Designing a nanobody against the toxin CcdB

The surface this nanobody covers on CcdB, a toxin from Acetobacteraceae, combines nonpolar side chains on strands, a bit of helix bearing an aspartate, and loops containing prolines, alanines and arginine. All structures and outcomes here are computed, and no experiment backs any statement about binding.

Target sequence: MARLDVYPMPGKRRAGYVVDVQAELLSKLATRMVVPLIPASDAPPPISELNPIIEIQDVPHVFLTQALASIPVSELRKPICSIDTHHDSITRALDVLFVGF

Starting nanobody: QVQLQESGGGLVEAGGSLRLSCLGSGLISSFFFVGWFRQAPGKEREFVASIDPRIGSTNYADSVKGRFTISRDNAKNTVYLQMSSLKPEDTAVYYCAGFAIMDGVVWGQGTQVTVSS

A model of the two together, with the target as the first chain:
Amino acid sequence: MARLDVYPMPGKRRAGYVVDVQAELLSKLATRMVVPLIPASDAPPPISELNPIIEIQDVPHVFLTQALASIPVSELRKPICSIDTHHDSITRALDVLFVGF
Amino acid sequence: QVQLQESGGGLVEAGGSLRLSCLGSGLISSFFFVGWFRQAPGKEREFVASIDPRIGSTNYADSVKGRFTISRDNAKNTVYLQMSSLKPEDTAVYYCAGFAIMDGVVWGQGTQVTVSS
Repeated sequence: MARLDVYPMPGKRRAGYVVDVQAELLSKLATRMVVPLIPASDAPPPISELNPIIEIQDVPHVFLTQALASIPVSELRKPICSIDTHHDSITRALDVLFVGF
Repeated sequence: QVQLQESGGGLVEAGGSLRLSCLGSGLISSFFFVGWFRQAPGKEREFVASIDPRIGSTNYADSVKGRFTISRDNAKNTVYLQMSSLKPEDTAVYYCAGFAIMDGVVWGQGTQVTVSS
């Protein structure tokens, strides 16, 4: 598992995904910090740089940074893709959450 | 899993008012947002309004600002949409939705609102 890998939403199958945003150095922990990806059609309008839009399989999703959560590693099954190409926008969103700018 | 159930839809004359309710089977304060979406025949579903049920902050589509008010009553586990100054263009099926990491996006069944001229 690698930072910015995308997994199906945990638990029962639901629309959307989670993104692993935890540093790879910390891969021995029993939990991962994740941010949900929700189809844009199912979400309120995105908040500026906090909620970048990321396409997964050609469907726009909201990166819902304010819903950052810790989940057990056992909830993370097989990754479907990586969004490492969105590294800059994701880093900026996390900075907005934690630092404000 | 929390379930959402809408009520309060119906037929109303233009310029009238209607109050929709969205009742949760579990704690709505567990959602990061609860919101209203609507879909008119032949149109795509569109966002209407949302509330963060924990802190009460709200967001509105431009088409409804000043006419619609979203609110919550956490003790009754309910989110309300007060619709005023209704127009025929507001005719749609109104859906309540919420998001929590444990539940994903949860949708209600929808309630019909019809605004006659």

Residues are numbered sequentially along each chain, not by an antibody scheme. Every mutation is in the nanobody, and each round is built on and compared with the running best.

Round 1. F99, in the binding loop CDR3, rests against target M9, P36, I38 and L64. What does F99I do?

Prediction: The variant ranks far worse and is dropped. It cannot be placed reliably on the target, perhaps because isoleucine is too small to span the nonpolar patch that the ring covers.

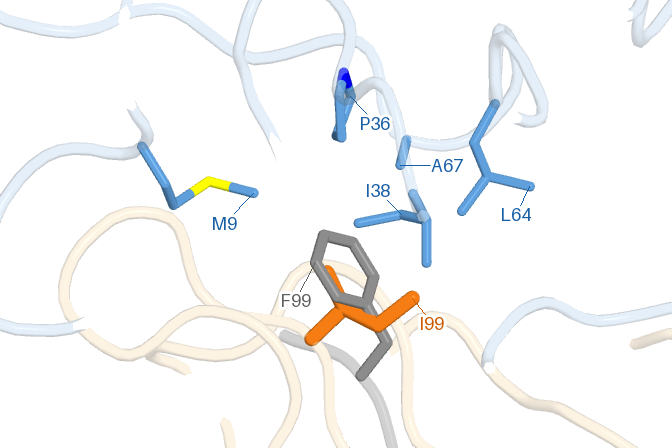
F99I beside target M9, P36, I38, L64 and A67, with the old side chain gray, the new one orange and target residues blue. The close-ups each come from a single predicted structure, whose polar contacts are dashed; the text follows the consensus of the predictions, so the two can differ.

Round 2. D103 in CDR3 has a backbone hydrogen bond to target R14. How does D103N fare?

Prediction: The two rank about level, so aspartate stays. Asparagine only grazes target R13, and the tie suggests that the negative charge contributes little.

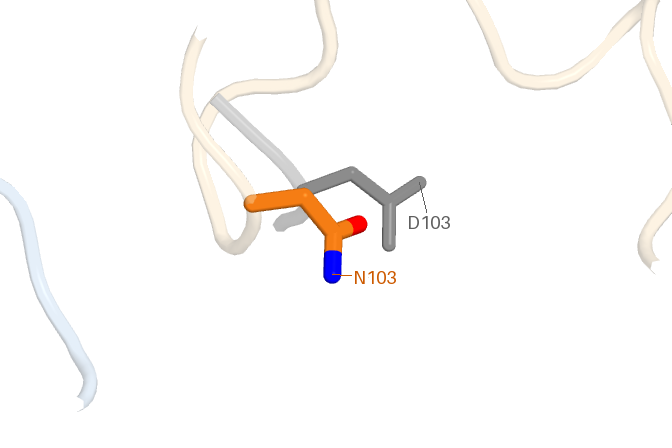
D103N, with no target residue near enough to draw.

Round 3. F32 in CDR1 touches target A67, S50 in CDR2 touches target P44, and D103 bonds to target R14. What follows from F32V, S50N and D103R together?

Prediction: The trio comes out far behind and is discarded. With no dependable model of the complex, no single mutation can be blamed.

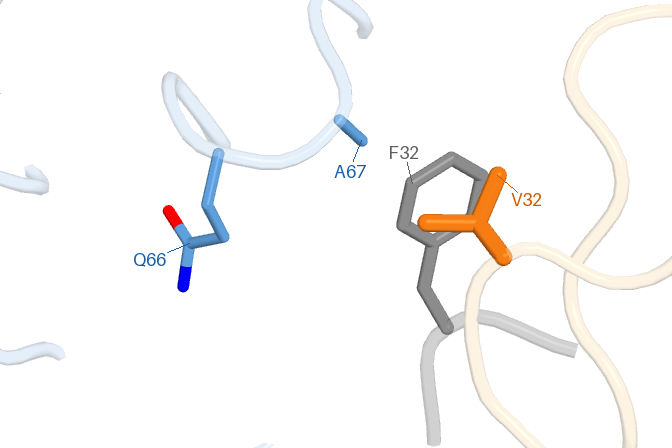
F32V near target Q66 and A67.

Round 4. S50 lies against target P44. What happens with S50N alone?

Prediction: The ranking hardly moves, and serine stays. Asparagine keeps the P44 contact, so there seems to be room for it, and it is unlikely to explain round 3 by itself.

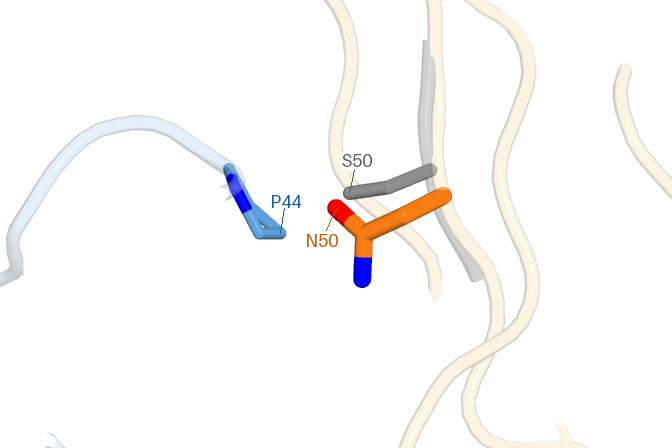
S50N beside target P44.

Round 5. The ring of F32 leans on target A67. What is the effect of F32M?

Prediction: Predicted affinity is lower, and the mutation is dropped. Methionine still reaches A67, but a flexible chain may cover that small residue less well than a rigid ring.

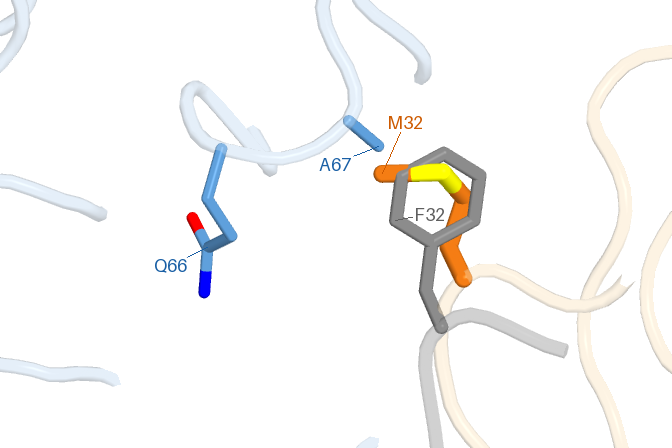
F32M with target Q66 and A67.

Round 6. How does F32I do at the same contact with target A67?

Prediction: It ranks worse too, leaving the running best unchanged. Isoleucine also meets A67, which suggests that being nonpolar is not enough here and that shape matters.

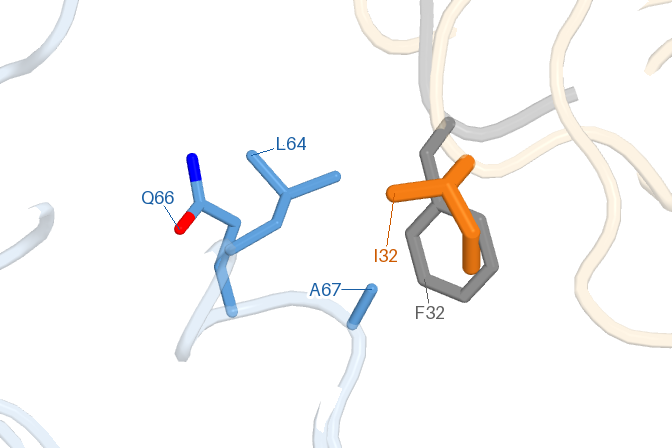
F32I near target L64, Q66 and A67.

Round 7. F32 meets target A67, while F99 covers target M9, P36, I38 and L64. What if F32M is paired with F99Y?

Prediction: The pair falls far behind, has no reliable placement and is dropped. F32M alone costs less, so F99Y probably adds to the loss, perhaps by pushing a hydroxyl into nonpolar surroundings.

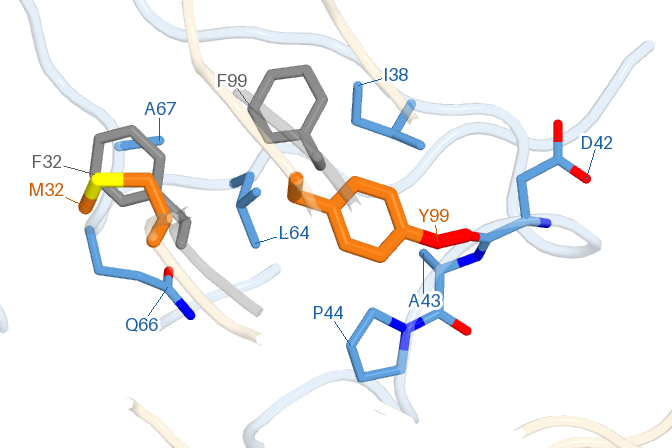
F99Y and F32M with target I38, D42, A43, P44, L64, Q66 and A67.

Round 8. F32 still sits against target A67. What does F32H bring?

Prediction: It is predicted to boost binding and becomes the running best. Histidine keeps the A67 contact, and nanobody M102 gains a backbone hydrogen bond to target R14. Given the methionine and isoleucine results, this site may prefer a flat ring, with a smaller, more polar one fitting better.

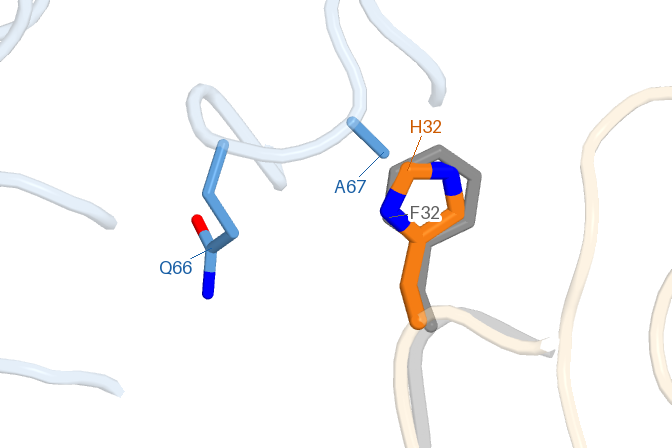
F32H beside target Q66 and A67.

Round 9. F33 in CDR1 touches target P44. In CDR3, D103 has its backbone bond to target R14, and V105 touches target D42. How do F33T, D103F and V105T fare together?

Prediction: They rank far worse and are discarded. No trustworthy complex emerges. Losing the ring against P44 is one possible cause, but the three effects cannot be separated.

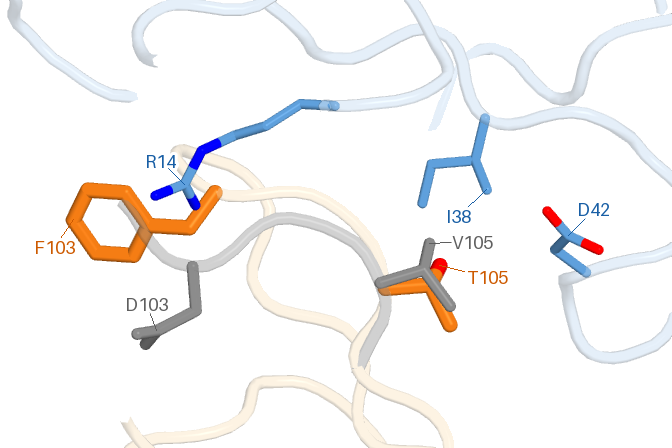
D103F and V105T, laid onto the earlier design's pose, with target R14, I38 and D42.

Round 10. In CDR3, I101 now contacts target V18 and A69, and G104 grazes target R14. N59 in CDR2 just reaches target P45. What comes of N59V, I101G and G104E?

Prediction: Predicted affinity is far lower, and none is kept. V59 settles against P45, G101 has no steady contact, and E104 only brushes target R14 and A15. Nanobody M102 gains contacts with target V34 and A69, while D103 loses its bond to R14. Stripping the side chain from position 101 plausibly leaves the strands poorly covered, though that mutation is not isolated.

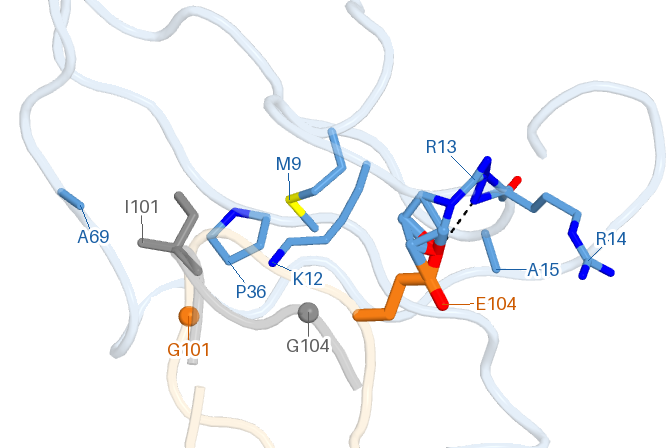
I101G and G104E with target M9, K12, R13, R14, A15, P36 and A69.

Round 11. F33 touches target P44, I101 touches target V18 and A69, and D103 bonds to target R14. What about F33Y, I101F and D103E?

Prediction: This set comes out ahead and is the new running best. Y33 hydrogen-bonds to the backbone of target D42 and lies against A43 and P44. F101 spreads over target V18, V34, P36, A69 and I71, while E103 only skims R14. The added hydroxyl and wider nonpolar coverage are both likely contributors, in unknown shares.

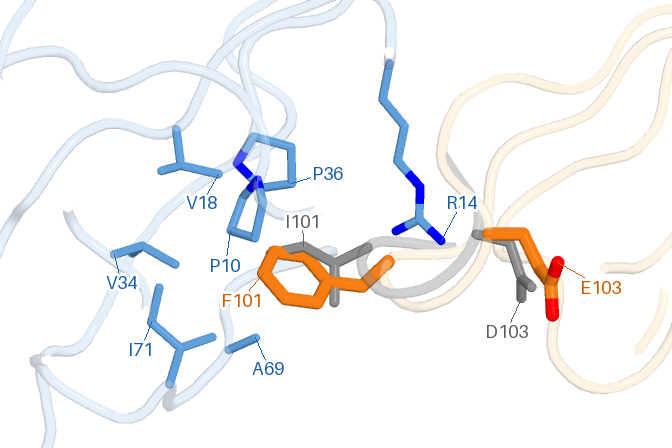
I101F and D103E with target P10, R14, V18, V34, P36, A69 and I71.

Round 12. S50 sits against target P44. What does S50W do?

Prediction: It is predicted to diminish binding sharply, so serine stays. Tryptophan still touches P44, and the contacts do not explain the loss. Since asparagine is tolerated, excess bulk is a reasonable guess.

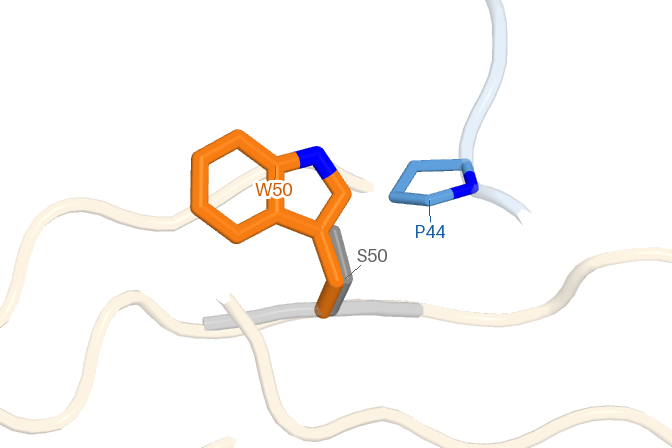
S50W beside target P44.

Round 13. A100 in CDR3 has no lasting target contact, and E103 skims target R14. How do A100S and E103D fare?

Prediction: The pair ranks better, and both are carried forward. S100 likewise has no steady contact, and D103 only skims R14. Elsewhere, F101 gains target A67 and loses I71, and V105 gains target A15. The benefit may be indirect, through a shift in how CDR3 sits.

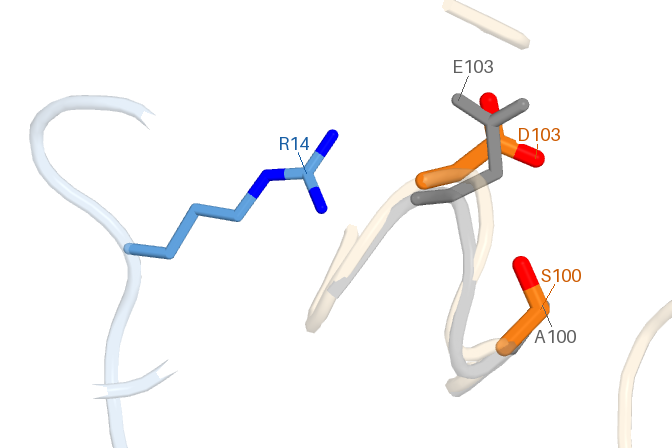
E103D and A100S with target R14.

Round 14. Y33 bonds to the backbone of target D42 and touches A43 and P44. In CDR3, M102 has a backbone bond to target R14, which D103 grazes. What results from Y33F, M102L and D103E?

Prediction: The variant comes out behind and is dropped. F33 keeps A43 and P44 but lacks the D42 bond. L102 retains the backbone bond, E103 grazes R14, and V105 loses target A15. The missing hydroxyl is a plausible cause, although D103E also undoes part of round 13 and M102L may contribute.

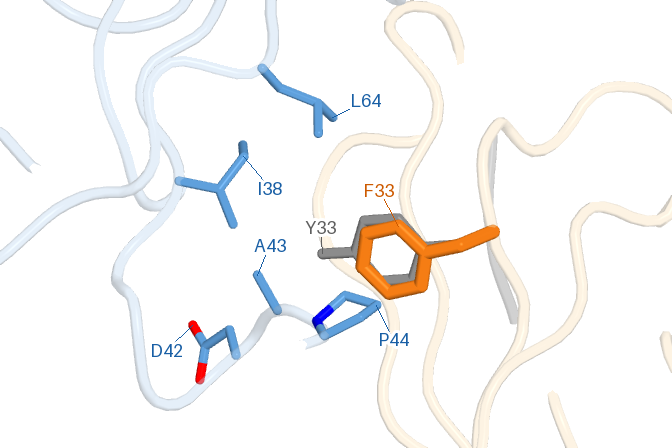
Y33F with target I38, D42, A43, P44 and L64.

Round 15. F101 contacts target M9, V18, V34, P36, A67 and A69 and has a backbone hydrogen bond to R14. What does F101W change?

Prediction: Predicted affinity is higher, making this the running best. W101 keeps the R14 bond and still covers M9, V18, V34, P36 and A69, and it now hydrogen-bonds to the backbone of A67. Target L64 passes from nanobody F99 to Y33. Tryptophan probably suits the site because it combines a broad nonpolar face with an NH donor that phenylalanine lacks.

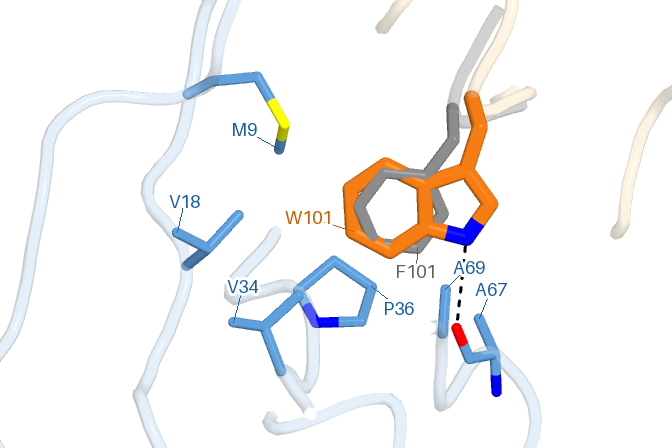
F101W with target M9, V18, V34, P36, A67 and A69.

Round 16. G104 makes only glancing contact with target R14. How does G104R fare?

Prediction: It ranks far worse, with no dependable placement, and is discarded. Arginine may be repelled by target K12, R13 and R14, or the loop may need glycine's flexibility. The latter would also fit the loss in round 10, which includes G104E.

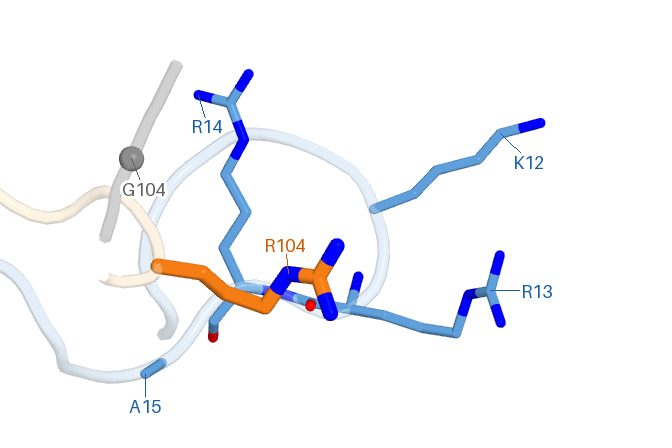
G104R, laid onto the earlier design's pose, with target K12, R13, R14 and A15.

The best design overall is that of round 15, which differs from the start by F32H, F33Y, A100S and I101W. It ranks far better than the starting nanobody, and its interface is predicted with confidence.

Final nanobody: QVQLQESGGGLVEAGGSLRLSCLGSGLISSFHYVGWFRQAPGKEREFVASIDPRIGSTNYADSVKGRFTISRDNAKNTVYLQMSSLKPEDTAVYYCAGFSWMDGVVWGQGTQVTVSS

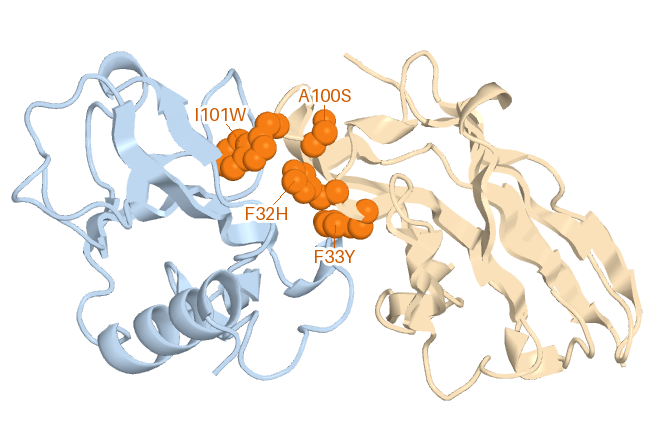
The final complex, with the target pale blue, the nanobody pale orange and side chains that differ from the start as orange spheres.

The predictions favor aromatic rings over this target's nonpolar patch: phenylalanine at nanobody position 99 against target M9, P36 and I38, and tryptophan at 101 across V18, V34 and A69. They also appear to favor rings that bond to the target's backbone, as W101 does at A67 and Y33 at D42. Histidine is the best residue tried at 32, and S100 is favored together with D103.

Target R14 is held through backbone bonds from nanobody positions 101 and 102, with no evident need for an opposing charge. Nanobody V105 and framework residues F37, R45 and W107 surround target D42, with R45 forming a salt bridge, while framework F47 covers target P44 and P45. These framework positions are never varied, so their preferences are unknown.

The predictions disfavor isoleucine and probably tyrosine at 99, nonaromatic replacements at 32, a side chain as bulky as tryptophan at 50, and arginine in place of glycine at 104.